User: A glutamate sits on a helix of this target, the divalent-cation tolerance protein CutA from Alphaproteobacteria, right beside a methionine. How does the starting nanobody meet that surface?

Target: MDSPVLVYTTWPKMETAAGAGQALVERKLAACVNIMPEMVSIFPWRGRVEEVREVVMIIKTRQDRLEETMSAVAEMHPYDTPAVLALPLMAVHPGYAKWIVEETTEA

Starting nanobody: EVQLVESGGGVVQPGGSLRLSCVASRISISKHLMAWYRQTPGNQRDWLATISSKGSGFYADSVKGRFTVSRDNAKNTVYLQMNSLRPEDTALYYCRDADSGYWGQGTLVTVSS

The predicted pose of the binder on its target:
């Protein structure tokens, strides 16, 4: 079943995220990516709570491209263990769902 | 000053091959996401290929199977091997470091009989 799915991922810089997003869309692994320009990450690291500024990328893809898309994101990511999370969708506007499937179908 | 310098462009006949180089100075690119683009007059730059810091290559459909991106981190260099060149590949070719946002000044490739 060709169900739309989202991938949530975070990147240290807008430029790096945009470069990866370009490759994902051109390879038809994503119908589109949305990149939110700034967020604050607060997380534990080596006994301290760290605070850094990063960007958020939301990737719109389909279920049967999901594994390949997550692998490509991890491979392009500057971190060894990047945040890459699949998010299921309860519902999608039918026309938008069709568009996502069309844009993630290889010619 | 940080620079990306492309080289290896030139004039080549259809069906020929060229290898482009992009050498970075005053910045290490060994852990960076690197990409190749090209531009024809009056148009935006078109993405061609991306190579991850881990060595995996990603390609636009228009060049897949003909172009290969690679890197030599010891030389702080990325390459674009272009095979089976066609007249529509004629363009100014740019290297980009996505992590730093820097662009090279470009190297011209002309495919013509």
């Amino acid at each position: 079943m060709d169900s739309p799915v989202l991938v949530y991922t975070t990147w240290p810089k807008m430029e790096t995220a945009a470069g990866a997003g370009q490759a994902l869309v051109e390879r038809k692994l994503a119908a589109c990516v949305n990149i939110m320009p700034e967020m604050v990450s607060i997380f534990p690291w080596r006994g301290r709570v760290e605070e850094v500024r990063e960007v958020v990328m939301i990737i719109k893809t389909r279920q049967d491209r999901l594994e390949e898309t997550m692998s490509a994101v991890a491979e392009m990511h500057p971190y060894d263990t990047p945040a890459v999370l699949a998010l299921p969708l309860m519902a999608v506007h039918p026309g938008y769902a069709k568009w996502i499937v069309e844009e993630t179908t290889e010619a | 000053e940080v620079q990306l310098v492309e080289s290896g462009g030139g004039v080549v006949q259809p069906g020929g091959s060229l290898r482009l180089s992009c050498v970075a100075s005053r910045i290490s690119i060994s852990k960076h996401l690197m990409a190749w683009y090209r531009q024809t007059p009056g148009n935006q730059r078109d993405w061609l290929a991306t190579i991850s810091s881990k060595g995996s290559g990603f390609y636009a459909d228009s060049v897949k199977g003909r172009f290969t991106v690679s890197r030599d981190n010891a030389k702080n260099t990325v390459y674009l091997q272009m095979n089976s060149l066609r007249p529509e590949d004629t363009a100014l070719y740019y290297c980009r470091d996505a992590d730093s946002g820097y662009w090279g000044q470009g190297t011209l490739v002309t495919v013509s009989s």

Model: All structures and binding outcomes here are computed predictions, with nothing measured. Numbering runs sequentially along each chain, not by an antibody scheme.

That glutamate, target E75, meets binder CDR2: S52 and S56 hydrogen-bond to it, while K54 and F58 rest against it. Binder L33 in CDR1 covers target T16, G19, A20 and M76, and framework W47 lies along target Q22, A23, E26 and R27. In CDR3, the backbone of binder D99 hydrogen-bonds to target K13.

User: What does the binder edit D99T do?

Model: The variant ranks worse than the start, which remains the incumbent, the best design so far. Threonine replaces an acid near target K13 with a neutral, branched side chain. The variant cannot be placed reliably, so the fate of the backbone bond is unknown.

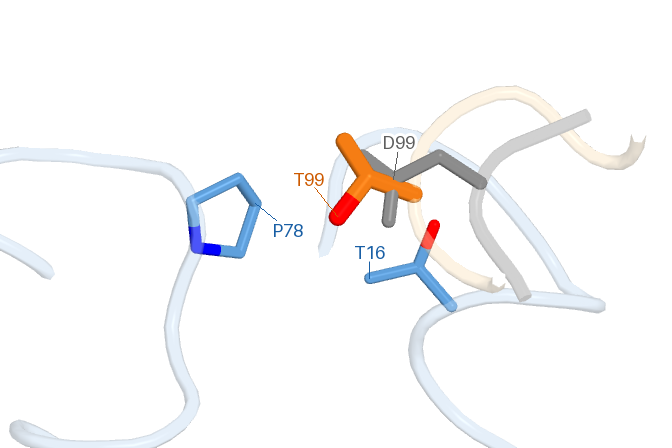
Binder edit D99T, with the old side chain gray, the new one orange, and target T16 and P78 blue. Each close-up shows one of several predicted models, with close polar atoms joined by dashes; the discussion ignores those that don't recur across predictions.

User: And S52T, in CDR2?

Model: It also ranks worse. Serine hydrogen-bonds to both the backbone and side chain of target E75. Threonine keeps a hydroxyl, but its extra methyl may crowd that arrangement; there is no dependable pose to confirm this.

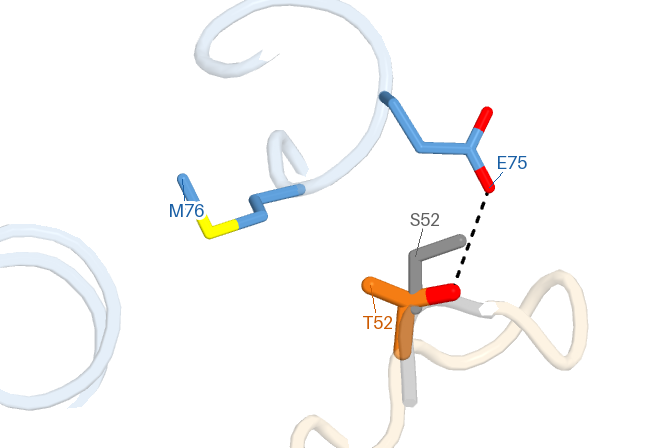
Binder edit S52T with target E75 and M76.

User: What about S56G, in the same loop?

Model: This one ranks better and becomes the incumbent. The serine side chain touches and hydrogen-bonds to target E75, whereas glycine bonds to it through the backbone. Glycine's flexibility may let the turn settle around the glutamate.

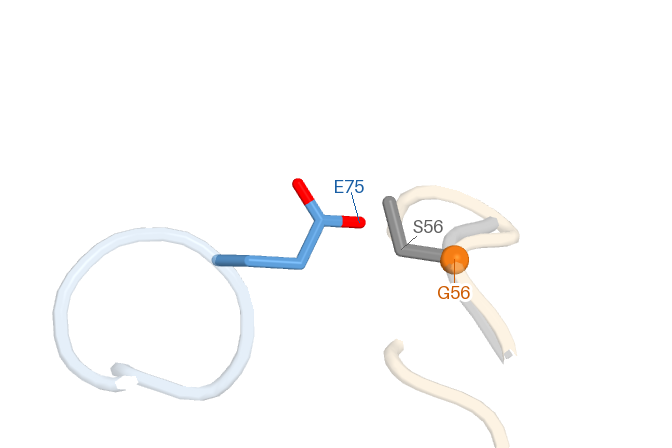
Binder edit S56G with target E75.

User: How do T50V, Y59Q and A98N fare together?

Model: They rank better, and all three carry forward. In CDR3, alanine only grazes target E15, T16 and G19, while N98 rests on G19 and uses its backbone to bond with the backbone and side chain of T16. In CDR2, position 50 still just brushes target A23 and M76, and position 59 loses a faint contact with target R27.

Elsewhere, binder D99 gains a salt bridge to target K13, binder F58 reaches R27, and binder K64 no longer sits near that like charge. No single edit can take the credit.

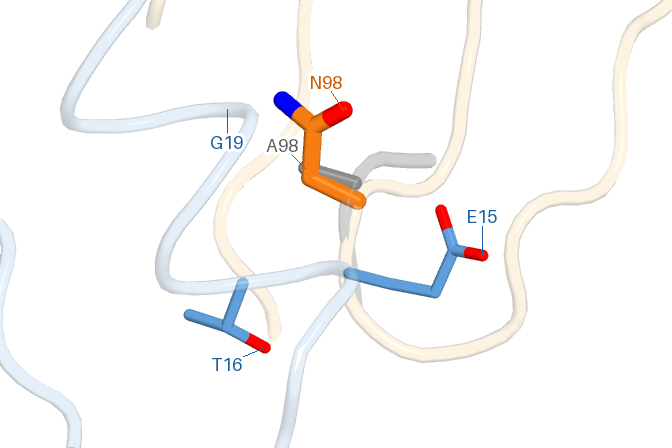
Binder edit A98N with target E15, T16 and G19.

User: What happens with N98K?

Model: The variant ranks far worse. Asparagine's contacts with target T16 and G19 give way to an uncertain placement. A positive charge might seem suited to nearby target E15, and the contacts do not explain the drop.

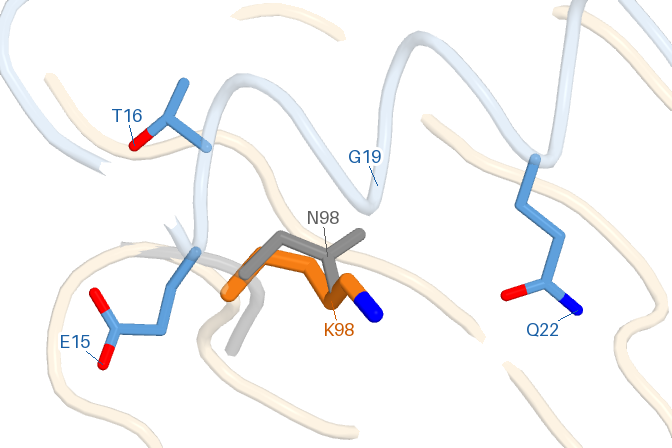
Binder edit N98K with target E15, T16, G19 and Q22.

User: How about S52A?

Model: Alanine ranks worse. It touches target E75 and M76 but loses serine's hydrogen bonds to E75, which suggests the hydroxyl matters. Binder V50 gains contact with target A23, and binder S53 bonds to the target H77 backbone, but binder L33, F58 and D99 lose packing against target T16, M76 and K13, respectively.

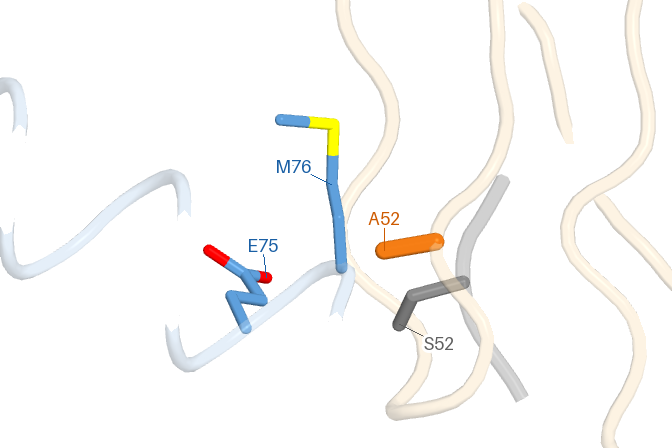
Binder edit S52A with target E75 and M76.

User: And S52T on the current incumbent?

Model: Here it ranks far worse, again without a trustworthy pose. Taken with alanine, this suggests that bonding to target E75 calls for both a hydroxyl and a small, unbranched side chain.

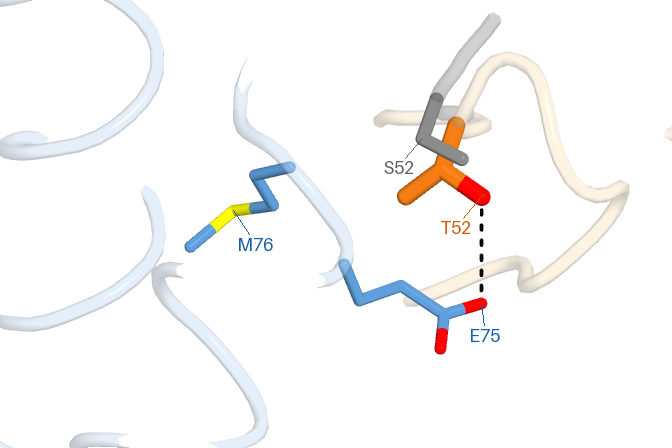
Binder edit S52T beside target E75 and M76.

User: What comes of combining L33D, N98Y and G101N?

Model: The combination ranks far worse, and its binding geometry is unresolved. Aspartate puts a charge where leucine covers target A20 and M76, tyrosine adds bulk near target G19, and asparagine replaces a CDR3 glycine that skims target E15. Any of these could contribute.

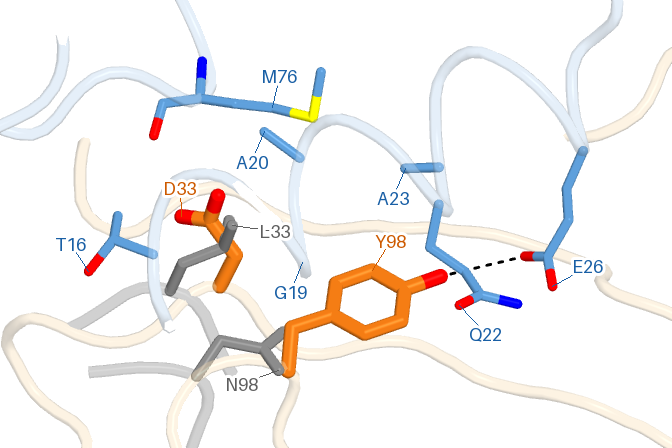
Binder edits N98Y and L33D with target T16, G19, A20, Q22, A23, E26 and M76.

User: And L33I with G55R and D99I?

Model: That variant ranks far worse too, with no reliable placement. D99I removes the charge that pairs with target K13, L33I reshapes a nonpolar contact, and G55R adds a long side chain where CDR2 lightly meets target E75. Their effects cannot be separated.

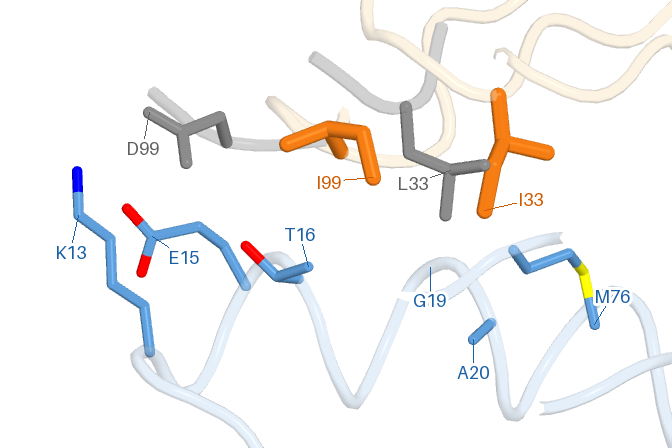
Binder edits L33I and D99I with target K13, E15, T16, G19, A20 and M76.

User: What does F58D do in CDR2?

Model: It ranks worse. Aspartate forms a salt bridge with target R27 but gives up the ring's contacts with target E75 and M76. The binder's framework gains contacts at target E26 and R27, while binder L33 loses target T16 and G19, and binder W47 loses target Q22. The new charge pair apparently cannot replace the lost packing.

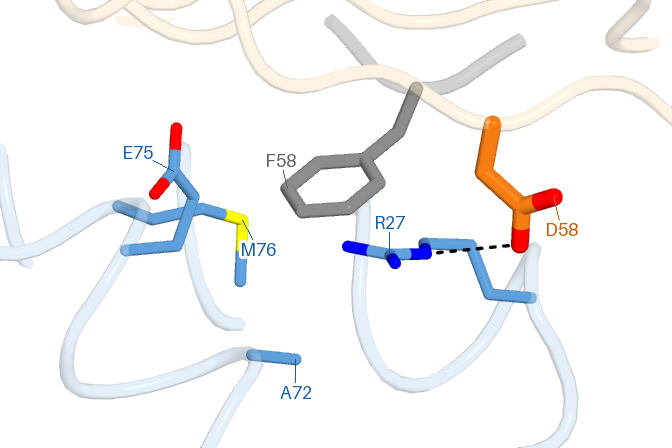
Binder edit F58D with target R27, A72, E75 and M76.

User: How does D99N compare?

Model: The amide ranks worse than the acid. Aspartate's salt bridge and backbone bond to target K13 disappear, leaving asparagine in glancing contact with target E15 and T16. The rest of the interface shifts as it does with F58D. Since the two side chains are similar in size, charge is the likely difference.

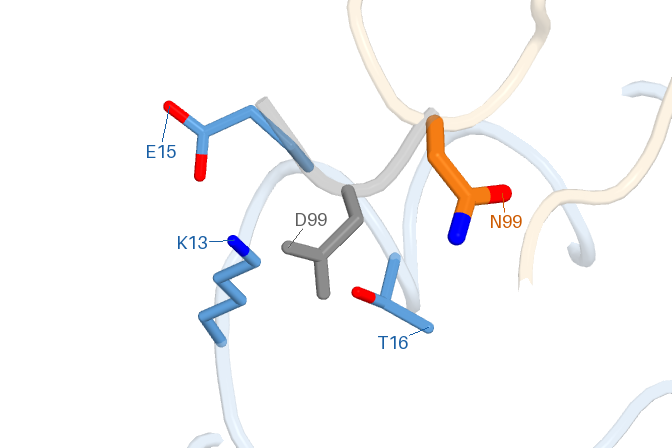
Binder edit D99N with target K13, E15 and T16.

User: What about G57T?

Model: It ranks better and joins the incumbent. Neither residue at this CDR2 position keeps a steady contact with the target, so the effect is probably indirect. Target R27 gains packing from binder W47 and a salt bridge from binder D61, although the like charge of binder K64 also comes close again.

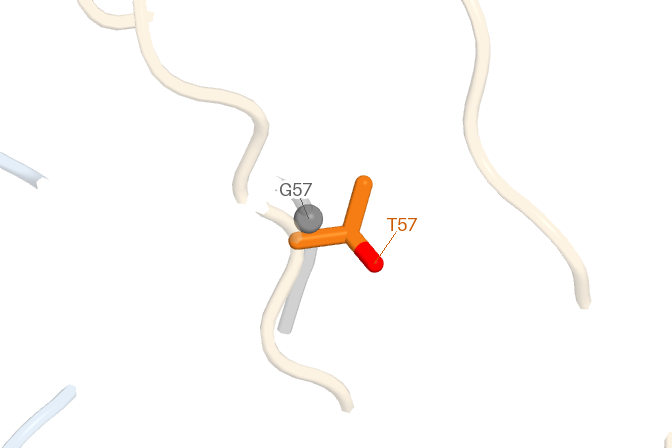
Binder edit G57T, with no target residue near enough to draw.

User: With T57 in place, how does D99T fare?

Model: The variant ranks far worse and has no credible pose. Aspartate now supplies a salt bridge to target K13 as well as the backbone bond, and neutral threonine cannot reproduce that charge pair.

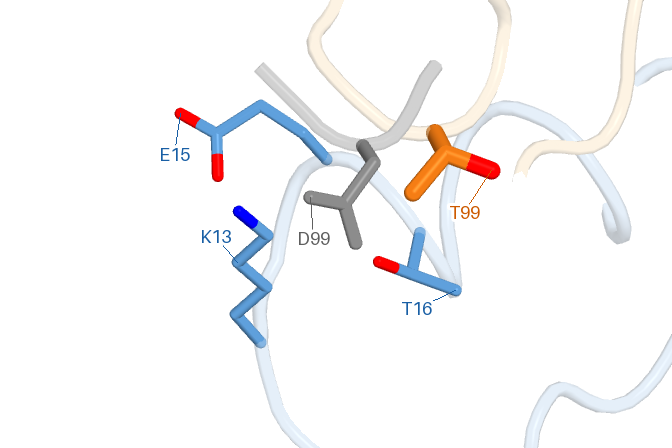
Binder edit D99T with target K13, E15 and T16.

User: And N98R?

Model: Arginine ranks better, giving a new incumbent. It keeps the backbone bonds to target T16 and the contact with G19, and adds a salt bridge to target E15 and a hydrogen bond to target Q22. Binder Y37 also engages Q22, while binder L33 loses T16.

Given lysine's result, charge alone is an unlikely explanation. Arginine's broad guanidinium group may reach partners that lysine cannot, though the two edits are made on different incumbents.

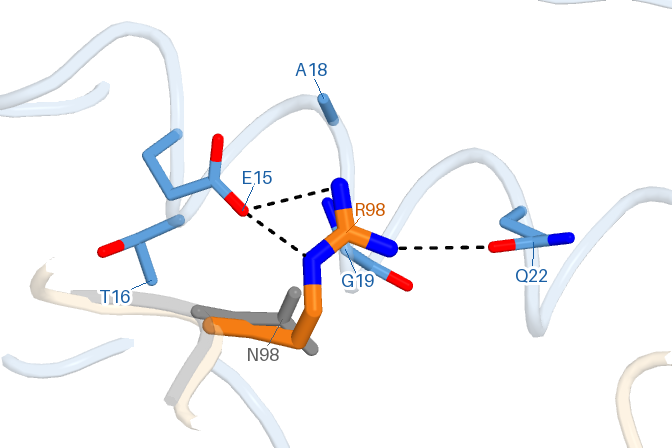
Binder edit N98R with target E15, T16, A18, G19 and Q22.

User: What happens next door with D99Y?

Model: It ranks far worse. The incumbent's aspartate pairs with target K13 and now also hydrogen-bonds to target T16. A large neutral ring probably suits that role poorly, although its placement is too uncertain to interpret.

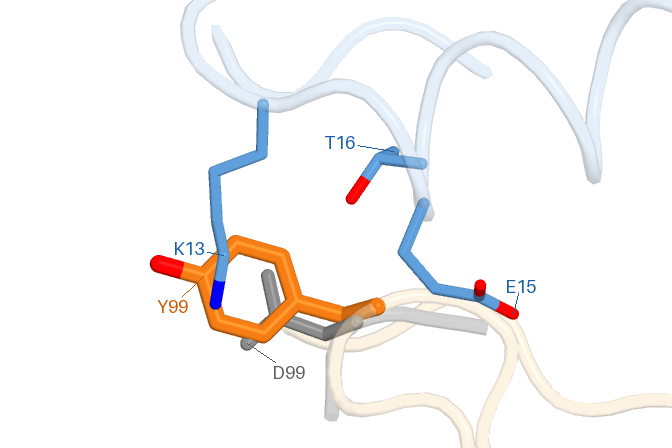
Binder edit D99Y, laid onto the earlier design's pose, with target K13, E15 and T16.

User: How about L33F?

Model: Phenylalanine ranks far worse, leaving no convincing pose. Leucine fits against target G19, A20 and M76, where small side chains let the binder approach the helix closely. A rigid ring may be too large for that space.

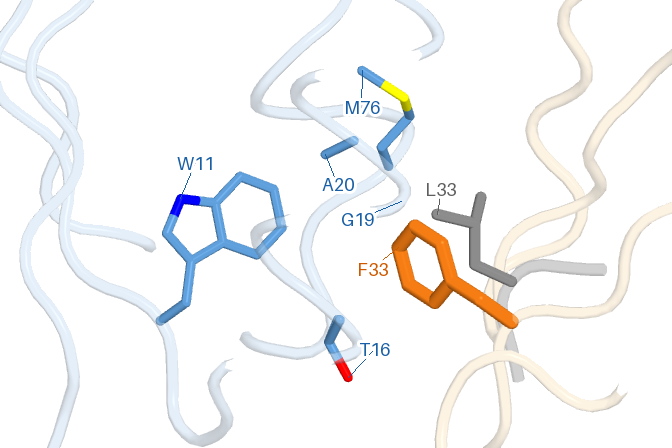
Binder edit L33F with target W11, T16, G19, A20 and M76.

User: And Q59D?

Model: This variant ranks far worse. In the incumbent, glutamine's backbone hydrogen-bonds to target R27; with aspartate, the complex cannot be modelled with confidence. An acid near arginine looks reasonable, and the contacts leave the result unexplained.

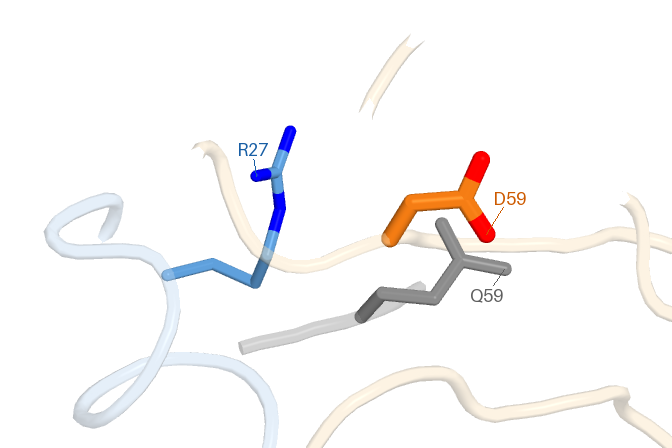
Binder edit Q59D with target R27.

User: Which design is best overall, and what does this target want?

Model: The incumbent carrying T50V, S56G, G57T, Y59Q and A98R, reached by way of N98, ranks far better than the start and has a confidently predicted interface.

Its sequence: EVQLVESGGGVVQPGGSLRLSCVASRISISKHLMAWYRQTPGNQRDWLAVISSKGGTFQADSVKGRFTVSRDNAKNTVYLQMNSLRPEDTALYYCRDRDSGYWGQGTLVTVSS

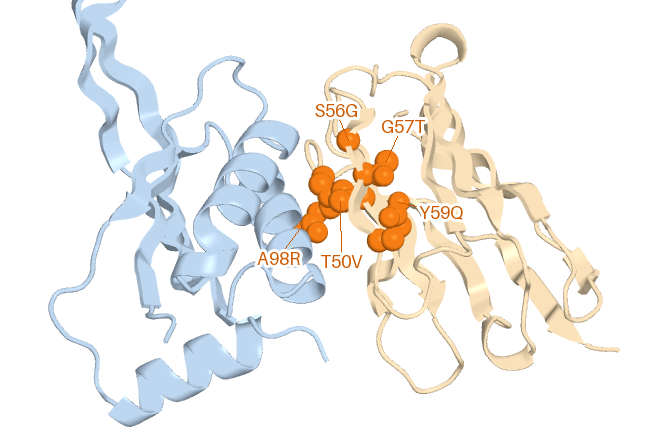
The whole final complex, with the target pale blue, the binder pale orange and side chains that differ from the start as orange spheres.

The predictions favor a CDR2 that wraps target E75, with serine at binder position 52, glycine at 56, and K54 bonding to the backbone of target A74, H77 and Y79. Beside it, they favor leucine at binder 33 and phenylalanine at 58 over target M76, with binder W47 along the helix bearing target A23. Threonine at binder 57 seems to help indirectly, while binder Q59 and D61 engage target R27. The separate value of V50 and Q59 over the starting residues is unknown.

In CDR3, they favor complementary charges: arginine at binder 98, joining binder R96 at target E15, and aspartate at binder 99 facing target K13. They disfavor the neutral replacements tried at 99, lysine at 98, alanine or threonine at 52, phenylalanine at 33, and aspartate at 58 or 59, even with target R27 nearby.